Researcher: The target is a BrnT family toxin from Acidobacteriota, possibly one domain of it: MEFEWDPRKAEINFRKHRVRFEEAVEAFFDPNGVEFLYDTYSDDEIRFRLLAISSKLLLLVGYTVRQEEVFRIITARKATAFETRYYNESK

The starting minibinder is: QDFEELVKYLEEAKSPEEFLSRFREFVEKVDPESALEVVKESEKYANKIVKEVAKNLGLSISEKSLLKVAFLMSIAEKEKEVEKRLQ

Predicted complex (target, then binder):
Amino acid sequence: MEFEWDPRKAEINFRKHRVRFEEAVEAFFDPNGVEFLYDTYSDDEIRFRLLAISSKLLLLVGYTVRQEEVFRIITARKATAFETRYYNESK
Amino acid sequence: QDFEELVKYLEEAKSPEEFLSRFREFVEKVDPESALEVVKESEKYANKIVKEVAKNLGLSISEKSLLKVAFLMSIAEKEKEVEKRLQ
Repeated sequence: MEFEWDPRKAEINFRKHRVRFEEAVEAFFDPNGVEFLYDTYSDDEIRFRLLAISSKLLLLVGYTVRQEEVFRIITARKATAFETRYYNESK
Repeated sequence: QDFEELVKYLEEAKSPEEFLSRFREFVEKVDPESALEVVKESEKYANKIVKEVAKNLGLSISEKSLLKVAFLMSIAEKEKEVEKRLQ
């Protein structure tokens, strides 16, 4: 798995959510992570969300997949209380 | 019924490639109304199904993540195909 992102979007995301995309990368290695399809306007690009732990924080990470193996991170934030309950019940 | 049969069939896969081909094959063989239900249930339980299959195959965390993504993409593709068959 390879990871990429736009550095400008990473800065915007950090200012808004206080989560660095480097931290979001760690979430992809949570053995209990939960992945979802996410609605999109584009027929050409499937967007995903990952609900998973990084450094003991539960994150919701928005991403796309390029060339079957490159994970492009778009957003990352801390999970809500509802998402936390969902994660804990999905184990 | 058909979903439970699919899950059993998928759990017997001997590789990630076989897992994906078994999913596509199964969805194409059942009638369109059953196929739609099977696809929707597959999406609902995708993470649980892949977790069990990854355990059976001894996949690394990264291999499991790639399989989850590939499975979800296959589910989305099949849902569109089945909806067209019903129209």

Modeller: Every structure and every effect on binding here is a computational prediction, not a measurement.

Researcher: What happens to predicted affinity when Glu43Asp, Ser62Arg and Lys68Arg are introduced into the binder?

Modeller: It falls sharply, and no reliable bound arrangement emerges. In the starting design, Lys68 hydrogen-bonds to the backbone of target Gly33 and forms a salt bridge with target Glu35, while binder Glu43 and Ser62 only graze the target. Arginine keeps the charge, but its broader tip may fit less well, although any of these swaps could be responsible.

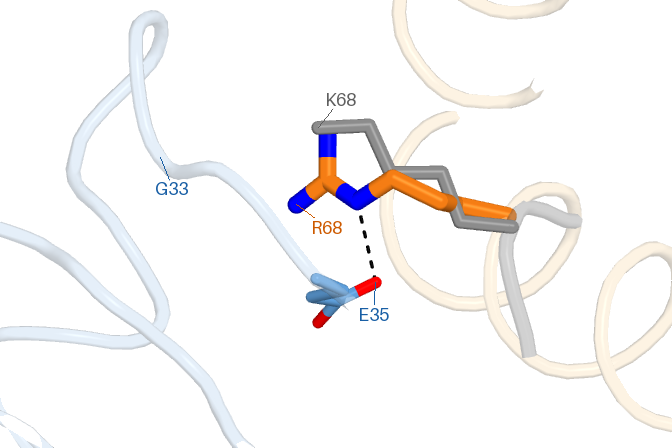
Lys68Arg near target Gly33 and Glu35, with the old side chain gray, the new one orange and target residues blue. Here and below, any dashes link polar atoms that lie close in one sampled model; the description keeps to bonds found in a majority of the models.

Researcher: What's the predicted binding outcome of Leu72Phe?

Modeller: An improvement, so it is carried forward. On the binder's fourth helix, Leu72 lies against target strand residues Glu35, Phe36, Leu37 and Phe48. Phenylalanine keeps all but Phe36, and binder Ser65 loses its hydrogen bond to the backbone of target Phe28. The gain probably comes from a broad ring fitting this largely hydrophobic patch better.

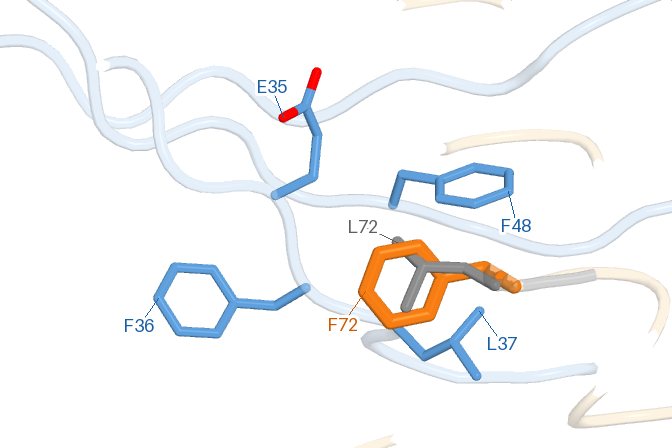
Leu72Phe with target Glu35, Phe36, Leu37 and Phe48.

Researcher: Is modelled binding impaired by Leu66Tyr and Lys68Trp?

Modeller: Yes, severely, and the binder has no dependable placement. Binder Leu66 rests on target Phe71, where tyrosine might be too large. Tryptophan at 68 cannot reproduce lysine's salt bridge to target Glu35. Either could account for the loss.

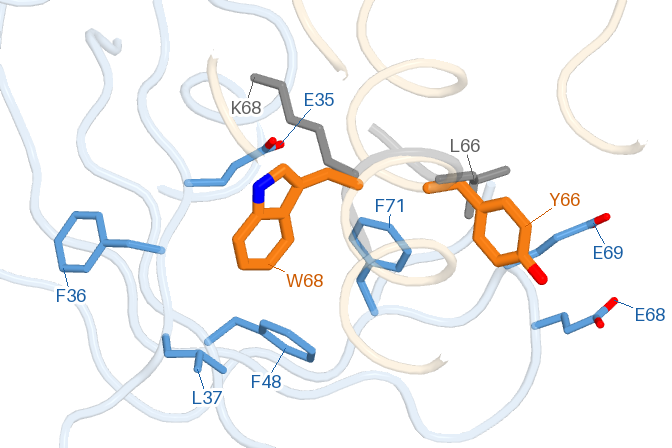
Lys68Trp and Leu66Tyr near target Glu35, Phe48 and Phe71.

Researcher: What's the verdict on Glu43Met, Lys51Tyr and Lys64Arg?

Modeller: Unfavourable, with weaker predicted binding. Met43 lies on target Leu37, as the glutamate does. Arg64 keeps lysine's hydrogen bond to the backbone of target Pro31 and also packs against that residue. Tyr51 gives up lysine's faint touch on target Asn32. These small changes don't clearly explain the decline.

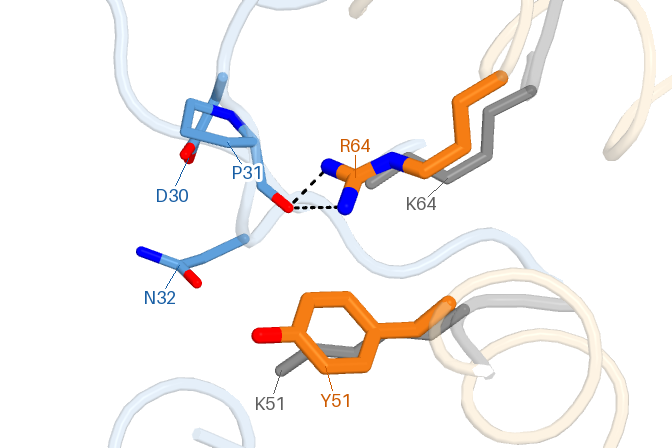
Lys64Arg and Lys51Tyr beside target Asp30, Pro31 and Asn32.

Researcher: True or false: relative to the best design so far, Ser62Val, Lys68Arg and Met73Val would favour binding.

Modeller: False; they are predicted to disfavour it strongly, leaving the complex uncertain. Binder Ser62 sits against target Met1, and binder Met73 reaches target Ile46 and Phe48, which a short, branched valine may struggle to do. Arginine again replaces the lysine that holds target Gly33 and Glu35, making it a suspect, though it is never tested alone.

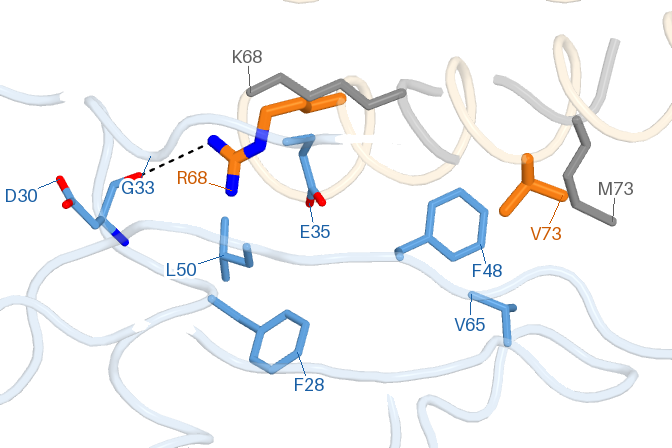
Lys68Arg and Met73Val near target Gly33, Glu35 and Phe48.

Researcher: What do Asn47Tyr, Lys64Phe, Leu66Val and Phe72Arg do to the modelled strength of the complex?

Modeller: They weaken it greatly, and no convincing pose remains. Asn47, on the binder's third helix, packs against target Val34 and Glu35 and hydrogen-bonds to the Glu35 backbone. Tyrosine may not fit there. Phe64 cannot make lysine's hydrogen bond to target Pro31, Val66 has less reach toward target Phe71, and Arg72 brings charge to a greasy patch. The blame can't be divided among them.

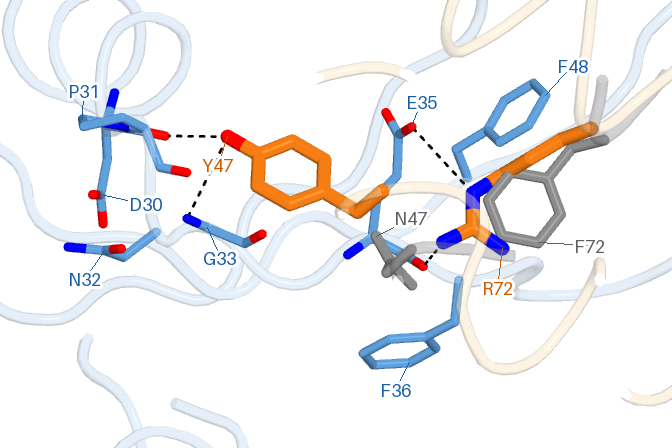
Asn47Tyr and Phe72Arg near target Gly33, Glu35 and Phe48.

Researcher: What happens to predicted affinity with Ser62Glu and Lys64Met?

Modeller: It rises, and both swaps are kept. Glu62 maintains serine's packing on target Met1 and adds a hydrogen bond to its backbone. Met64 trades lysine's hydrogen bond for packing on target Pro31, whose ring suits a nonpolar neighbour. Binder Lys51 also gains a hydrogen bond to target Asn32. Either swap, or both, may bring the benefit.

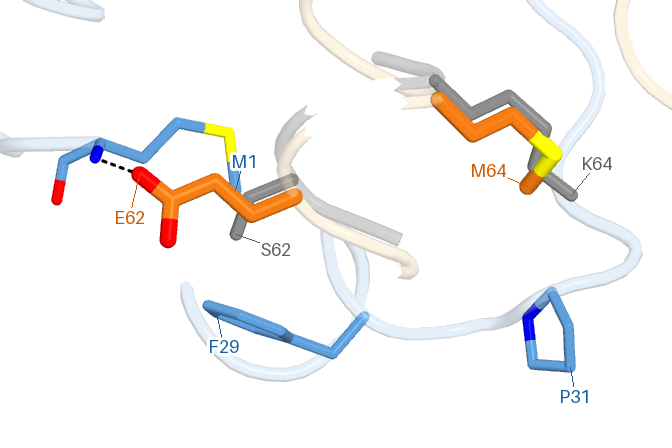
Ser62Glu and Lys64Met with target Met1, Phe29 and Pro31.

Researcher: What's the predicted outcome of Glu43Ser, Ile61Gln, Lys68Gln and Phe72Met?

Modeller: A large reduction, with no trustworthy docking. Binder Ile61 covers target Phe29 and Pro31, a nonpolar surface that probably suits glutamine less well. Ser43 has less reach toward target Leu37, Gln68 removes the positive charge beside target Glu35, and Met72 gives up the ring against target Phe48. Several of these may contribute.

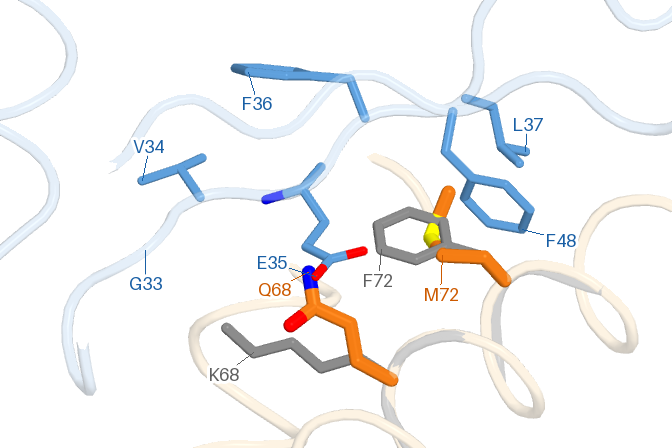
Phe72Met and Lys68Gln laid onto the earlier design's pose, near target Gly33, Glu35, Leu37 and Phe48.

Researcher: Is modelled binding impaired by Val69Phe and Phe72Asp?

Modeller: Yes, badly, and the binder's position becomes unclear. Binder Val69 nestles against target Val65 and Phe71, where a ring could be crowded. Aspartate at 72 puts a negative charge beside target Glu35 and strips hydrophobic cover from Leu37 and Phe48. Both are plausible causes.

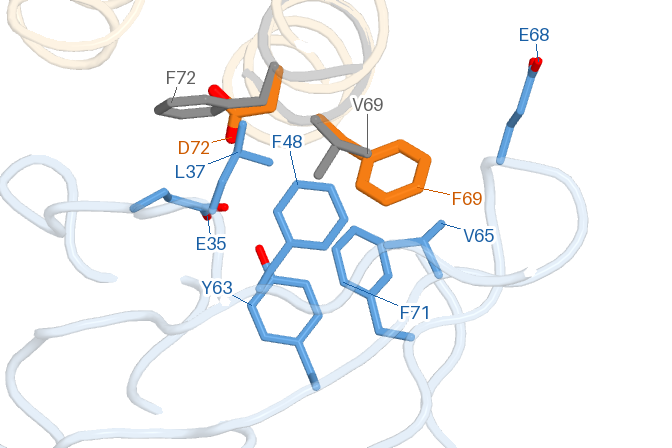
Val69Phe and Phe72Asp laid onto the earlier design's pose, near target Glu35, Phe48, Val65 and Phe71.

Researcher: What's the verdict on Glu43Leu, Glu62Phe, Ser65Leu and Phe72Arg?

Modeller: Very unfavourable in the prediction, with no settled binding mode. Leu43 seems a reasonable partner for target Leu37, but Phe62 cannot make glutamate's hydrogen bond to target Met1, and Leu65 adds bulk where serine touches that same methionine. Arg72 again replaces a ring with a charge. No single swap can be picked out.

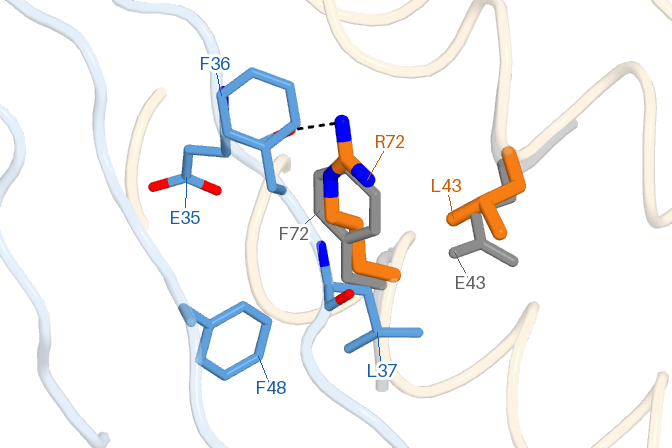
Phe72Arg and Glu43Leu with target Glu35, Phe36, Leu37 and Phe48.

Researcher: True or false: Glu43His and Phe72Leu would improve on the best design so far.

Modeller: False; predicted binding is weaker. His43 keeps the packing on target Leu37 and adds a hydrogen bond to its backbone, while Leu72 regains target Phe36. Extra contacts need not mean a better fit. Since Leu72Phe helps by itself, undoing it is the likelier cause.

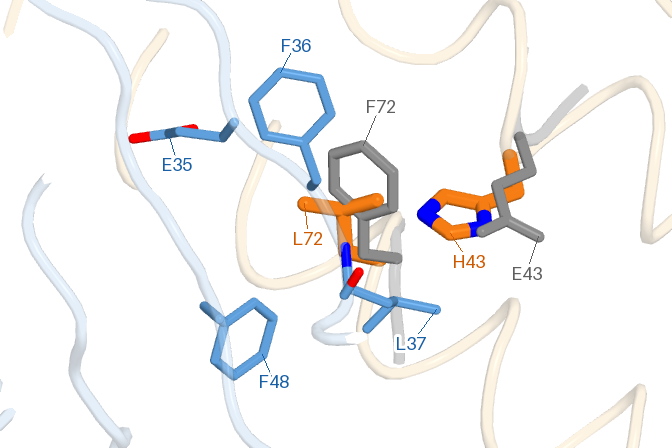
Phe72Leu and Glu43His beside target Glu35, Phe36, Leu37 and Phe48.

Researcher: What do Ser65Lys, Lys80Arg and Glu83Ile do to the modelled complex?

Modeller: They strengthen it, and all are carried forward. Binder Ser65 touches only target Met1, whereas lysine also stretches along Phe28, Glu35 and Phe71 and forms a salt bridge with Glu35. Its hydrocarbon stem and charged tip suit that mixed surface. Position 80 shifts from brushing target Thr40 to brushing Asp43, and position 83 makes no lasting contact before or after. Lys65 looks like the main contributor, but it isn't isolated.

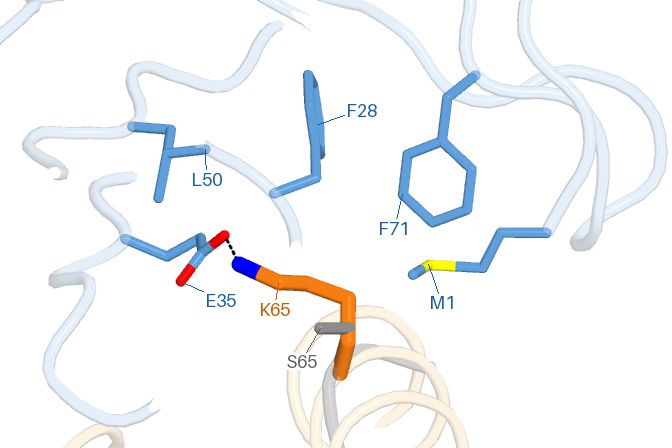
Ser65Lys with target Met1, Phe28, Glu35, Leu50 and Phe71.

Researcher: What happens to predicted affinity with Phe72Met and Glu79Tyr?

Modeller: It drops steeply, and the binder can't be placed with confidence. Binder Glu79 has no persistent target contact to lose, so suspicion falls on exchanging the flat ring against target Leu37 and Phe48 for a flexible chain. The new tyrosine could also interfere.

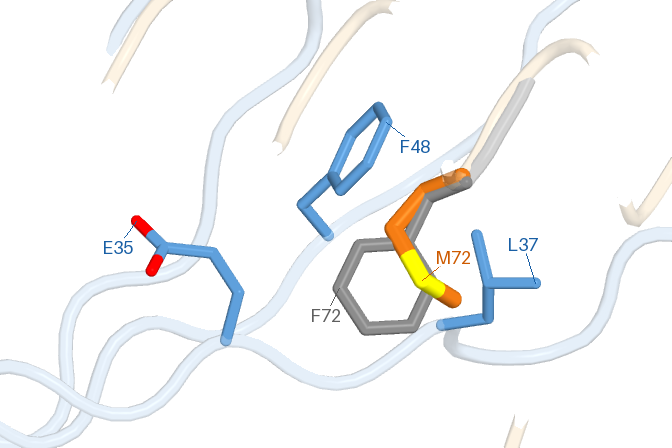
Phe72Met laid onto the earlier design's pose, with target Glu35, Leu37 and Phe48.

Researcher: What's the predicted outcome of Lys65Ser and Phe72Leu?

Modeller: A large reduction, although the binder still docks. Ser65 retreats to target Met1 alone, losing the Glu35 salt bridge and the packing on Phe28 and Phe71. Leu72 recovers target Phe36 but lacks the ring. This supports the value of binder Lys65 and Phe72 as a pair.

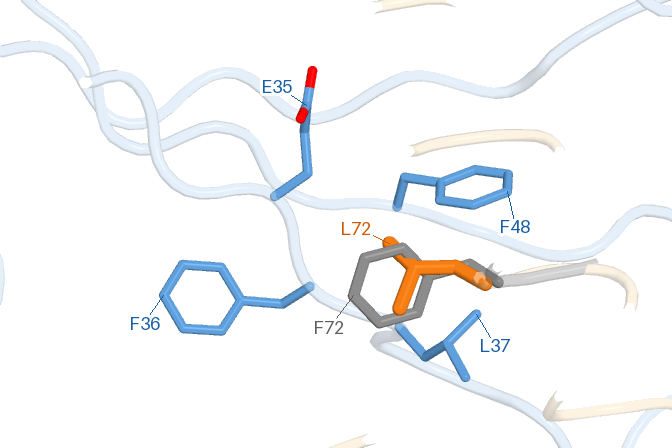
Phe72Leu against target Glu35, Phe36, Leu37 and Phe48.

Researcher: Is modelled binding impaired by Ile61Val, Glu77Arg, Glu79Lys and Arg85Glu?

Modeller: Not at all; it's enhanced, and all are kept. Val61 covers target Phe29 and Pro31, as isoleucine does. Arg77 and Lys79 just reach target Ile46 and Thr40, which the glutamates don't steadily touch, and position 85 remains uninvolved. Elsewhere, binder Ala76 gains packing on target Leu37 and Ile46, and binder Arg80 gains a hydrogen bond to the backbone of target Asp44, though binder Lys65 leaves target Phe71. Added positive charge may help the helix settle against this acidic loop, but no swap earns separate credit.

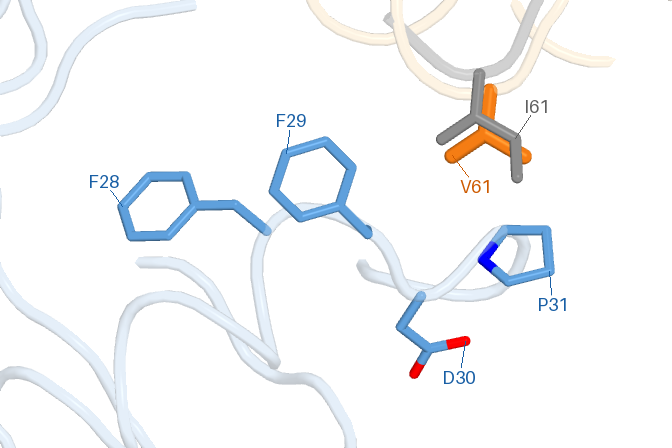
Ile61Val beside target Phe28, Phe29, Asp30 and Pro31.

Researcher: What's the verdict on Lys68Ala and Arg80Ala?

Modeller: Strongly unfavourable for predicted binding, with no credible pose. Binder Lys68 holds target Gly33 and Glu35. Binder Arg80 by now packs on target Thr40 and hydrogen-bonds to the backbones of Thr40, Ser42 and Asp44. Alanine can supply none of these polar links, though their separate importance is unresolved.

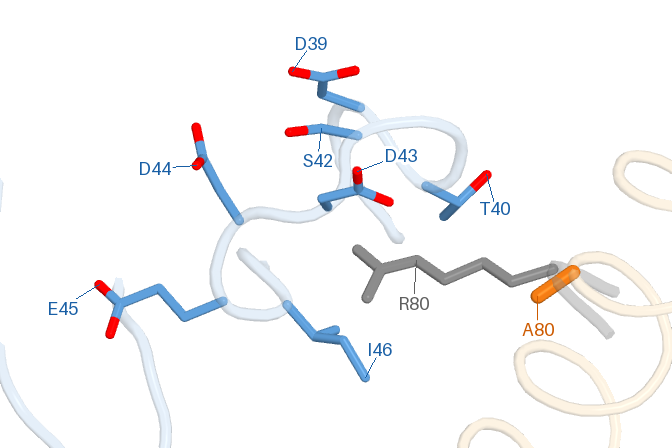
Arg80Ala laid onto the earlier design's pose, beside the target loop from Asp39 to Ile46.

Researcher: Which design is best overall?

Modeller: The one combining Ile61Val, Ser62Glu, Lys64Met, Ser65Lys, Leu72Phe, Glu77Arg, Glu79Lys, Lys80Arg, Glu83Ile and Arg85Glu. It is predicted to bind far better than the start, with a confidently modelled interface in which binder Ile83 also packs on target Tyr41.

Its sequence is: QDFEELVKYLEEAKSPEEFLSRFREFVEKVDPESALEVVKESEKYANKIVKEVAKNLGLSVEEMKLLKVAFFMSIARKKREVIKELQ

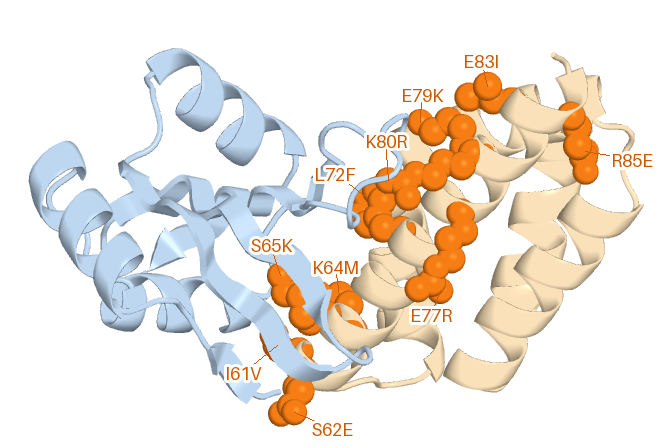
The whole final complex, with the target pale blue, the binder pale orange and side chains that differ from the start as orange spheres.

Researcher: What does this target want from a binder?

Modeller: The predictions favour a helix with a hydrophobic centre and polar anchors. Binder Phe72, the only gain tested alone, covers target Leu37 and Phe48. Binder Leu66, Val69, Met73 and Ala76 extend that nonpolar face, while Val61 and Met64 cover target Pro31.

Around it, they favour lysines at binder 65 and 68 for target Glu35, arginine at 80 for the acidic loop's backbone, and glutamate at 62 for target Met1. From the neighbouring helix, binder Asn47 and Lys51 hydrogen-bond to the target's Glu35 backbone and Asn32.

They argue against giving up the ring at 72, especially for a charge, replacing Lys68 even with arginine, or putting aromatic bulk at 66 or 69. Those warnings come mostly from combined swaps, so each is an inference.